Changes to an antibody Fv against ribosomal silencing factor RsfS

The target was bacterial ribosomal silencing factor RsfS: MNDLSNILNKIINELDSKKAINPVVLDTKGISSFSDYFIVASMDSERGVKALSEHINLLLKKELKIETKTDGLSSPSWVIIDTGDIMIHLFHKDAREYYQLESLWSNAGKQ

The starting Fv, numbered sequentially along its heavy chain (HC) and light chain (LC), was: VH: QVQLVQSGAEVKKPGSSVKVSCKVSGGISKAYVINWVRQAPGQGLEWMGRILVLLNSTNYAQKFQGRVTITADESTSTAYMELSSLRSEDTAVYYCARHDLKYGEDIWGQGTMVTVSS VL: DIQMTQSPSSLSASVGDRVTITCQASQDIDDYLNWYQHKPGKAPNLLISDASRLQTGVPSRFSGSGSGTHFTFTISSLQPEDIATYYCQHHDLNTPDTFGQGTKLEIK

This is the structural model for those sequences.
Amino acid sequence: MNDLSNILNKIINELDSKKAINPVVLDTKGISSFSDYFIVASMDSERGVKALSEHINLLLKKELKIETKTDGLSSPSWVIIDTGDIMIHLFHKDAREYYQLESLWSNAGKQ
Amino acid sequence: QVQLVQSGAEVKKPGSSVKVSCKVSGGISKAYVINWVRQAPGQGLEWMGRILVLLNSTNYAQKFQGRVTITADESTSTAYMELSSLRSEDTAVYYCARHDLKYGEDIWGQGTMVTVSS
Amino acid sequence: DIQMTQSPSSLSASVGDRVTITCQASQDIDDYLNWYQHKPGKAPNLLISDASRLQTGVPSRFSGSGSGTHFTFTISSLQPEDIATYYCQHHDLNTPDTFGQGTKLEIK
């Protein structure tokens, strides 16, 4: 069984190896009713967001044995990968939603 | 087709509370913002507040701070607006509106008439 | 809360006319501004988001422009079905939203 800290580290390492922009972990316990953590990162193209999403889903399924629900692959300016305990948000770096949400996330606490 | 179906009309006494429900067909997504807007007779639209579902984050208009509570229950696909300490000037049609941040879609409920009278 | 002031409060125009409505924000809101159409007996209908982004299914005679504190909404050629009250609305996830007081549009 992987503990949550180990899972977070593996996801962050994969994001770094795939050149994701500014990957961060947010502790959302007590803020979000869905997840204990958000992971947020961006890519400089929608094609990059989609490809990164597919890599992360493969990591989760193959190495970590975690089932996920993914939304937004058909419009990949913002893709959400939901693992239950961890919610992964992948944005195009210029998405309007990214900028609006980033200021809200600054109050959730960064890792 | 997504629809927002609100609870029925209500008649309330001054000093009481009202809780209006808003059922979202197809469910409530994490990317939704649920806004509550009212219109009193002969008046314009007045924004009351919203919930950002992703973060369970609420914002309220200053006028309603302390009297309004907005919630969303994803398991029942229903959002709620509760307004307390009702006065006659709270007589209005109350709308819920869903904005989908991912796709930019804006869908409104049919409105709920709330009448406050002694 | 941010104050939104529309001008004019009402106007009357003929079919085919160009109609212009303005909206002034009490502080800089970038382009976080929507335009709504509200017809009697119906729920409000979003026409334009983010100052200039025309919503799907909205006729191209509707347009919006502006940023900062001054915004303009235009109907290039007024149609009979455009009788409504029009509202600007500041929208921002970080702050309370605000509607303008509305502009009632009538056909002569």
């Amino acid at each position: 069984m992987n503990d949550l800290s180990n899972i977070l580290n593996k996801i962050i390492n994969e994001l770094d190896s795939k050149k994701a922009i500014n990957p961060v972990v947010l502790d959302t316990k007590g803020i979000s009713s869905f997840s204990d953590y958000f992971i947020v990162a961006s890519m400089d193209s929608e094609r990059g967001v989609k490809a990164l999403s597919e890599h992360i889903n493969l990591l989760l399924k193959k190495e970590l044995k975690i089932e996920t629900k993914t939304d937004g692959l058909s419009s990949p300016s913002w893709v959400i990968i939901d693992t239950g305990d961890i919610m992964i948000h992948l944005f195009h770096k210029d998405a309007r939603e990214y900028y609006q949400l980033e200021s809200l996330w600054s109050n959730a606490g960064k890792q | 087709q997504v629809q927002l179906v609100q609870s029925g009309a209500e008649v309330k006494k001054p000093g009481s509370s009202v809780k209006v429900s808003c059922k979202v067909s197809g469910g409530i997504s994490k990317a939704y913002v649920i806004n509550w807007v009212r219109q009193a007779p002969g008046q314009g639209l007045e924004w009351m507040g919203r919930i950002l579902v992703l973060l369970n984050s609420t914002n309220y208009a200053q006028k309603f701070q302390g009297r309004v509570t907005i919630t969303a229950d994803e398991s029942t696909s229903t959002a709620y607006m509760e307004l307390s300490s009702l006065r006659s000037e709270d007589t209005a049609v109350y709308y819920c509106a869903r904005h989908d941040l991912k796709y930019g879609e804006d869908i409104w409920g049919q409105g709920t008439m709330v009448t406050v009278s002694s | 809360d941010i104050q939104m002031t529309q001008s004019p409060s009402s106007l009357s125009a003929s079919v085919g006319d160009r109609v212009t409505i303005t909206c002034q924000a009490s502080q800089d809101i970038d382009d976080y501004l929507n335009w709504y159409q509200h017809k009697p007996g119906k729920a409000p209908n979003l026409l334009i988001s983010d100052a200039s982004r025309l919503q799907t299914g909205v006729p191209s005679r509707f347009s919006g422009s502006g940023s900062g504190t001054h915004f303009t909404f235009t109907i290039s050629s007024l149609q009979p079905e455009d009788i409504a009250t029009y509202y600007c609305q500041h929208h921002d996830l970080n702050t309370p939203d605000t509607f303008g007081q509305g502009t009632k549009l009538e056909i002569k």

All structures and binding effects here were computed rather than measured, and may be mistaken.

The first mutant changed HC lysine 102 to isoleucine. In CDR-H3, the lysine lay against target Asp71 and Trp78 and hydrogen bonded to the Trp78 backbone. The mutant scored far below the parent sequence and could not be placed reliably on RsfS. This site probably needed lysine's reach and polar tip, both of which isoleucine lacks.

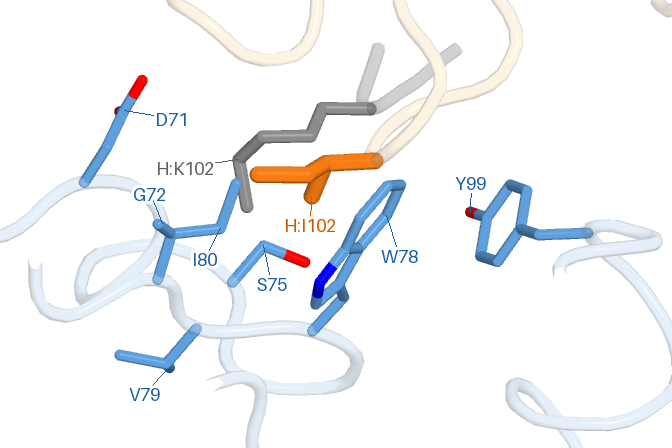
HC lysine 102 (gray) to isoleucine (orange), with target residues including Asp71 and Trp78 in blue. Only one of the repeated predictions is pictured each time, with dashes for its possible hydrogen bonds; the discussion ignores those that don't recur across predictions.

The next mutant combined HC leucine 54 to tryptophan with HC lysine 102 to tyrosine. The leucine, in CDR-H2, sat among target Phe38, Met87, His89 and Leu101, while the lysine met target Asp71 and Trp78. The predicted effect was strongly negative, with no dependable binding mode. Tryptophan may have overfilled the leucine's pocket, though losing the lysine could have been enough.

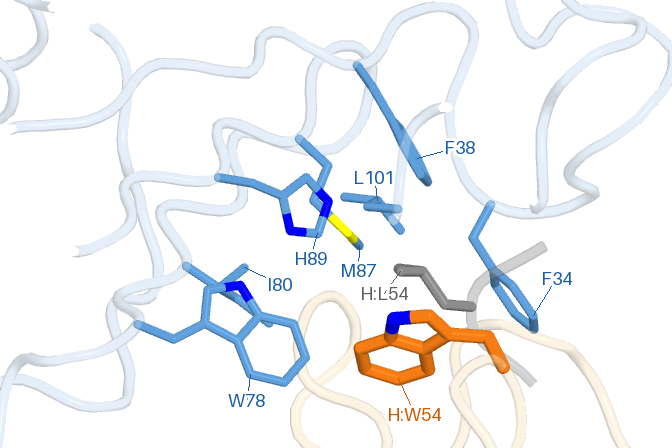
HC leucine 54 to tryptophan, near target Phe38, Met87 and His89.

HC leucine 55 to tyrosine altered a CDR-H2 residue nestled against target Ile31, Phe38, Leu104 and Trp105. The mutant was expected to be a much weaker binder, and its position was uncertain. That hydrophobic patch probably had little room for a rigid ring carrying a hydroxyl.

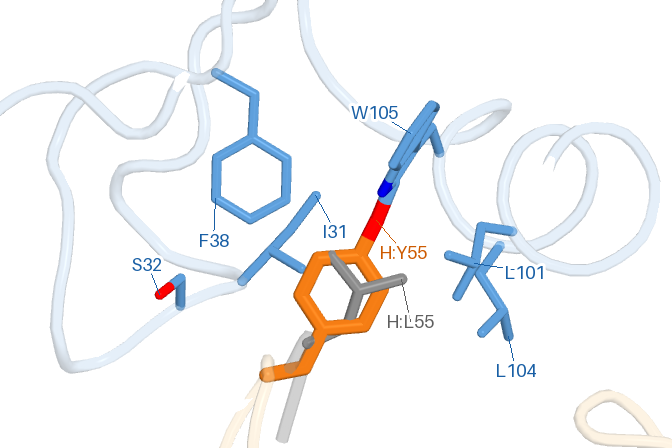
HC leucine 55 to tyrosine, among target Ile31, Phe38, Leu104 and Trp105.

HC leucine 55 to phenylalanine, on the same patch, came with LC tyrosine 32 to tryptophan, where the CDR-L1 tyrosine touched target Arg96 and Gln100. The pair greatly underperformed in silico and gave no trustworthy complex. Phenylalanine has no hydroxyl, so ring shape may have been the trouble at HC position 55, but the LC change could also have contributed.

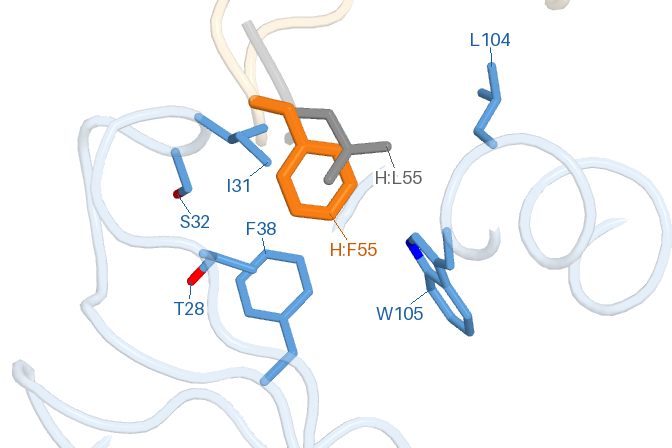
HC leucine 55 to phenylalanine, overlaid on the parent pose near target Ile31, Phe38 and Trp105.

HC isoleucine 28 to threonine changed a CDR-H1 residue that made no lasting contact with RsfS. This mutant scored far above the parent sequence and replaced it. The threonine made no lasting contact either, but HC Leu54 gained target Phe34, and HC Asn56 formed hydrogen bonds to target Ser33 and the Ile31 backbone. HC Lys30 lost its contact with target Met87. The smaller, more polar residue may have let the neighboring loops settle differently, although no direct contact explained the gain.

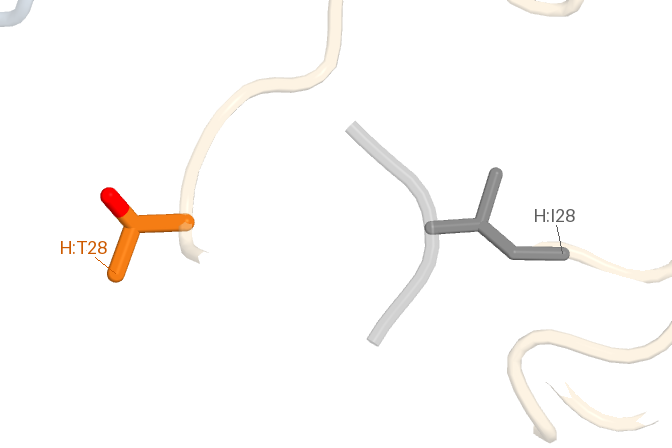
HC isoleucine 28 to threonine, with the earlier binder overlaid on the new pose.

With HC Thr28 in place, HC leucine 101 to glutamine was paired with HC tyrosine 103 to glutamine in CDR-H3. The leucine rested on target Trp78, and the tyrosine now lay against target Asp71, hydrogen bonding to it and to the Gly72 backbone. The changes were expected to hurt greatly, and no clear placement emerged. Glutamine can hydrogen bond, but probably could not replace the nonpolar surface of one or both residues.

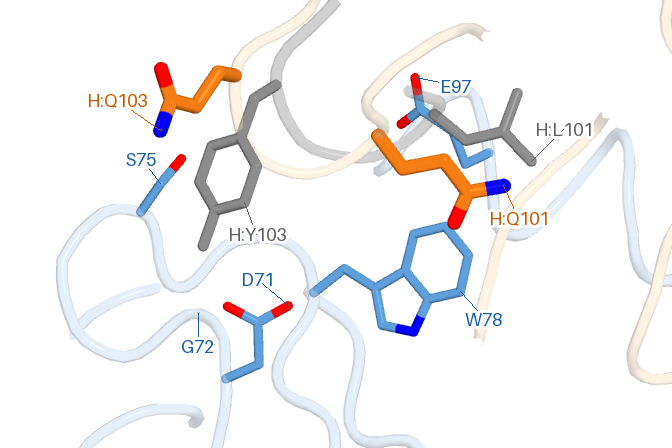
HC leucine 101 and tyrosine 103, each to glutamine, overlaid on the parent pose near target Asp71, Gly72 and Trp78.

Another mutant carried HC leucine 54 to phenylalanine and HC tyrosine 103 to arginine. The leucine was surrounded by target Phe34, Phe38, Trp78, Met87 and His89, with its backbone bonded to Ser32, and the tyrosine held target Asp71 and Gly72. The mutant scored far below the parent sequence. The Fv shifted, and the arginine found no stable partner. The phenylalanine kept target Ser32, Phe34 and Phe38 but traded the other pocket contacts for target Leu101. HC Val53 lost target Phe34, and HC Leu55 lost target Ile31 and Trp105. A poorly fitting ring, the missing tyrosine bonds, or both may have displaced CDR-H2.

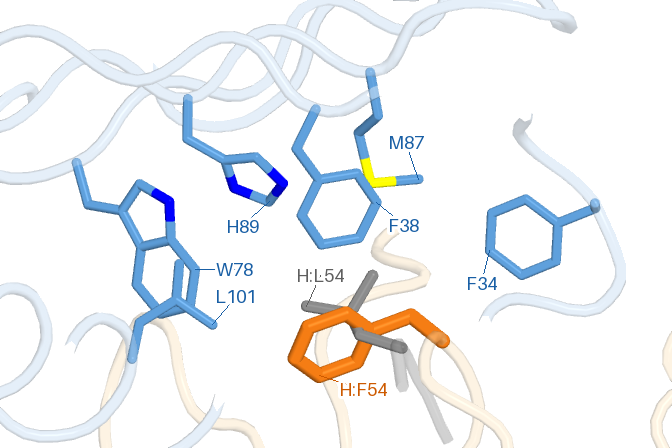
HC leucine 54 to phenylalanine, with target Phe34, Phe38, Trp78 and Leu101.

HC leucine 101 to methionine and HC tyrosine 103 to valine revisited the contacts with target Trp78, Asp71 and Gly72. The predicted effect was large and negative, and the binding geometry was unresolved. Hydrophobic character alone seemed insufficient here, perhaps because valine could not supply the tyrosine's reach or hydrogen bonds. The methionine's share remained unknown.

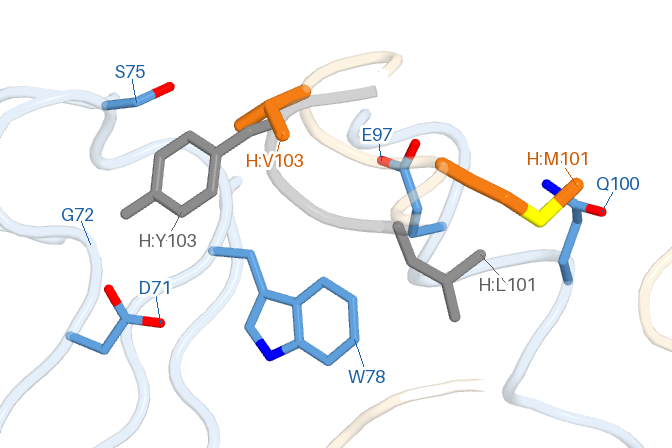
HC leucine 101 to methionine and tyrosine 103 to valine, overlaid on the parent pose near target Asp71, Gly72 and Trp78.

In CDR-H2, HC leucine 52 to methionine accompanied HC valine 53 to leucine. The original leucine only grazed target Leu101 and Leu104, while the valine leaned on target Phe34. The mutant was expected to be a far weaker binder and had no reliable placement. Longer side chains may have disturbed the loop presenting HC Leu54 and Leu55, but neither change was tested alone.

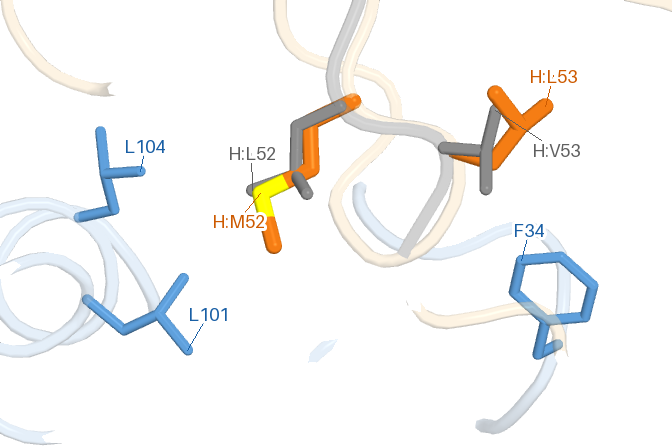
HC leucine 52 to methionine and valine 53 to leucine, overlaid on the parent pose beside target Phe34, Leu101 and Leu104.

HC leucine 55 to alanine was combined with LC leucine 93 to isoleucine. The HC leucine covered target Ile31, Phe38, Leu104 and Trp105. The LC leucine, in CDR-L3, touched target Gln100 and Leu101 and bonded to Gln100 through its own backbone. The mutant underperformed in silico by a wide margin. In a shifted complex, the alanine merely brushed target Ile31, and the isoleucine kept both neighbors but lost the hydrogen bond. HC Leu54 also lost target Phe34 and Trp78, and HC Asn56 lost its bond to target Ile31. Alanine was probably too small to anchor the loop, though the LC change may have added to the loss.

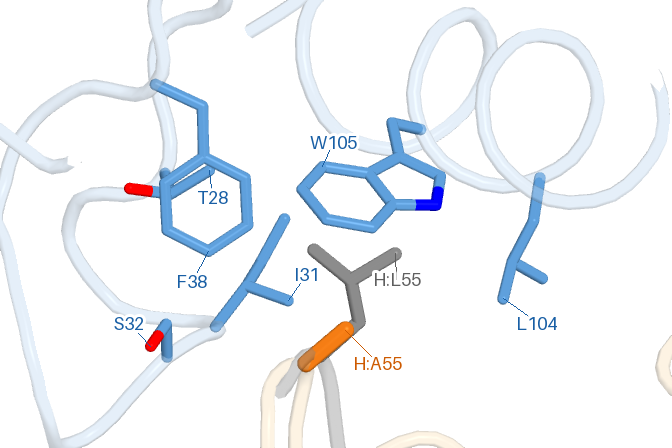
HC leucine 55 to alanine, with target Ile31, Phe38, Leu104 and Trp105.

HC serine 57 to asparagine came with LC asparagine 94 to glutamine. The serine scarcely reached target Leu104, and the LC asparagine hydrogen bonded to target Ser103 and the Gln100 backbone. The predicted effect was positive, and both changes entered the parent sequence. Both new side chains lay against target Leu104, and LC Gln94 bonded to the target Tyr99 backbone in place of the earlier partners. Extra length at either position may have improved coverage of this helical surface while preserving polarity.

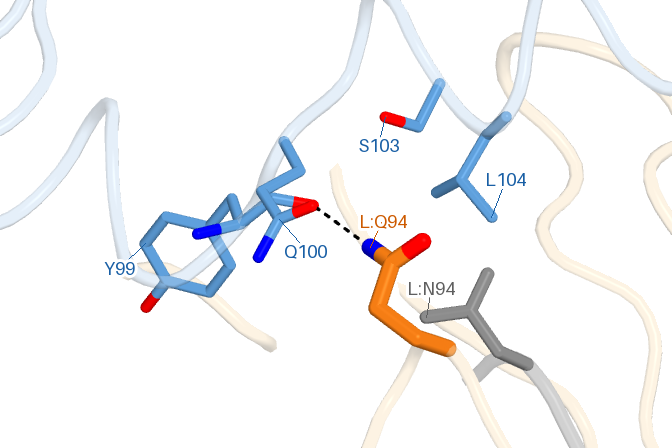
LC asparagine 94 to glutamine, with target Tyr99, Gln100, Ser103 and Leu104.

The following mutant changed HC leucine 54 to serine and HC asparagine 57 to aspartate. The leucine occupied the pocket around target Phe38 and Met87, and the asparagine touched target Leu104. These changes were expected to hurt severely, and no convincing complex resulted. Serine probably left the pocket unfilled, while aspartate may have put a charge against a nonpolar surface.

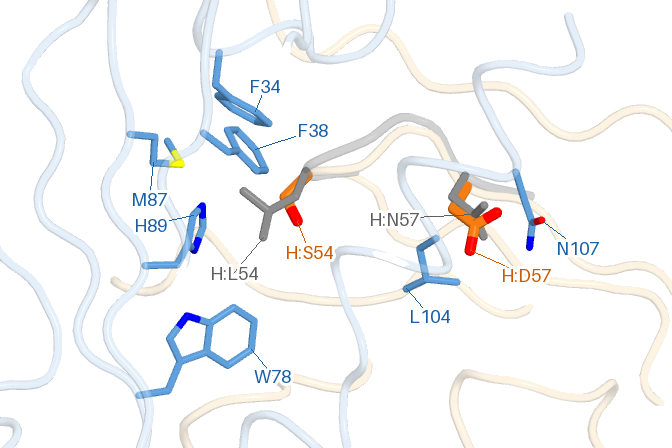
HC leucine 54 to serine and asparagine 57 to aspartate, overlaid on the parent pose near target Phe38, Met87 and Leu104.

HC leucine 52 to phenylalanine was tried with HC lysine 102 to isoleucine. The leucine lightly touched target Leu101 and Leu104, and the lysine still engaged target Asp71 and Trp78. The mutant scored far below the parent sequence, with no settled orientation. The lysine change had done similar damage alone, so little could be inferred about the phenylalanine.

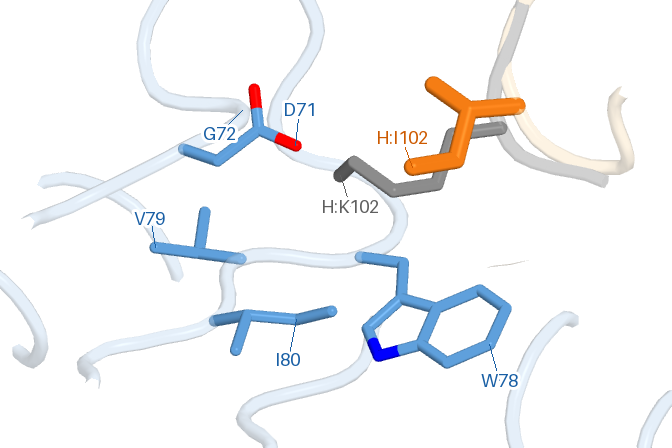
HC lysine 102 to isoleucine, overlaid on the parent pose beside target Asp71 and Trp78.

HC leucine 55 to arginine again altered the residue facing target Ile31, Phe38, Leu104 and Trp105. The predicted effect was strongly negative, and the new contacts could not be assigned with confidence. A long, charged side chain probably suited neither the shape nor the oily character of this patch.

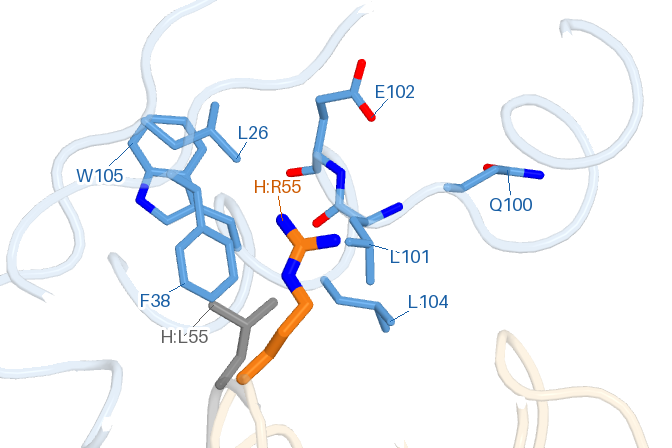
HC leucine 55 to arginine, overlaid on the parent pose near target Phe38, Leu104 and Trp105.

In CDR-L1, LC aspartate 30 to serine was paired with LC tyrosine 32 to arginine. The aspartate had no persistent target contact, and the tyrosine by now rested on target Tyr98. The mutant outperformed the parent sequence in silico, and both changes were kept. The arginine stayed against target Tyr98 and added a hydrogen bond to its backbone. That bond may explain the gain, although removing the aspartate's negative charge could also have mattered.

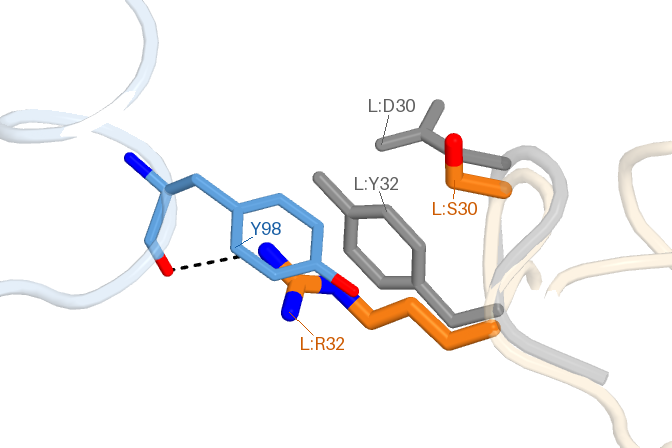
LC tyrosine 32 to arginine and aspartate 30 to serine, with target Tyr98.

The best design overall carried HC Thr28 and Asn57 with LC Ser30, Arg32 and Gln94. Its interface was modelled confidently, and it was expected to be a much stronger binder than the starting Fv.

Its sequence was: VH: QVQLVQSGAEVKKPGSSVKVSCKVSGGTSKAYVINWVRQAPGQGLEWMGRILVLLNNTNYAQKFQGRVTITADESTSTAYMELSSLRSEDTAVYYCARHDLKYGEDIWGQGTMVTVSS VL: DIQMTQSPSSLSASVGDRVTITCQASQDISDRLNWYQHKPGKAPNLLISDASRLQTGVPSRFSGSGSGTHFTFTISSLQPEDIATYYCQHHDLQTPDTFGQGTKLEIK

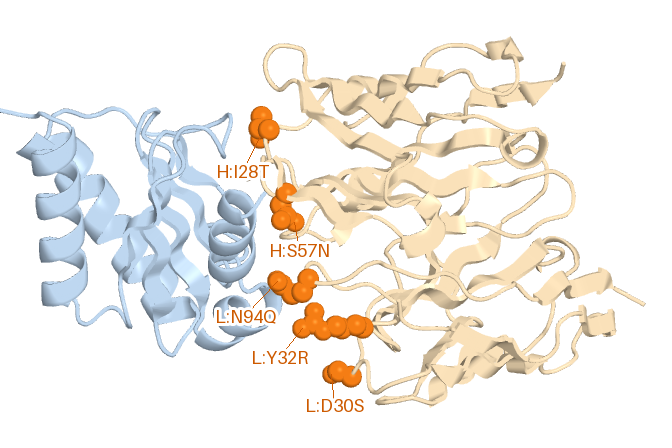
The final complex, with RsfS in pale blue, the Fv in pale orange and side chains that differ from the start as orange spheres.

Against RsfS, the predictions favored medium-sized aliphatic side chains in CDR-H2: HC Leu54 in the pocket of target Phe34, Phe38, Trp78, Met87 and His89, and HC Leu55 against target Ile31, Leu104 and Trp105. Beside them, HC Val53 covered target Phe34 and HC Asn56 supplied hydrogen bonds, while HC Lys30 in CDR-H1 formed a salt bridge with target Asp82. In CDR-H3, they favored HC Leu101 on target Trp78, with HC Lys102 and Tyr103 combining packing and hydrogen bonding around target Asp71, Gly72 and Trp78.

Predicted gains lay outside this core, with threonine at HC 28, longer polar amides at HC 57 and LC 94 as a pair, and serine at LC 30 together with arginine at LC 32. The predictions argued against aromatic, very small or charged replacements within the CDR-H2 leucine pair, longer side chains at HC 52 and 53 together, and giving up the CDR-H3 hydrogen bonds. These cautions were firmest for HC Leu55 and Lys102, which were each changed alone.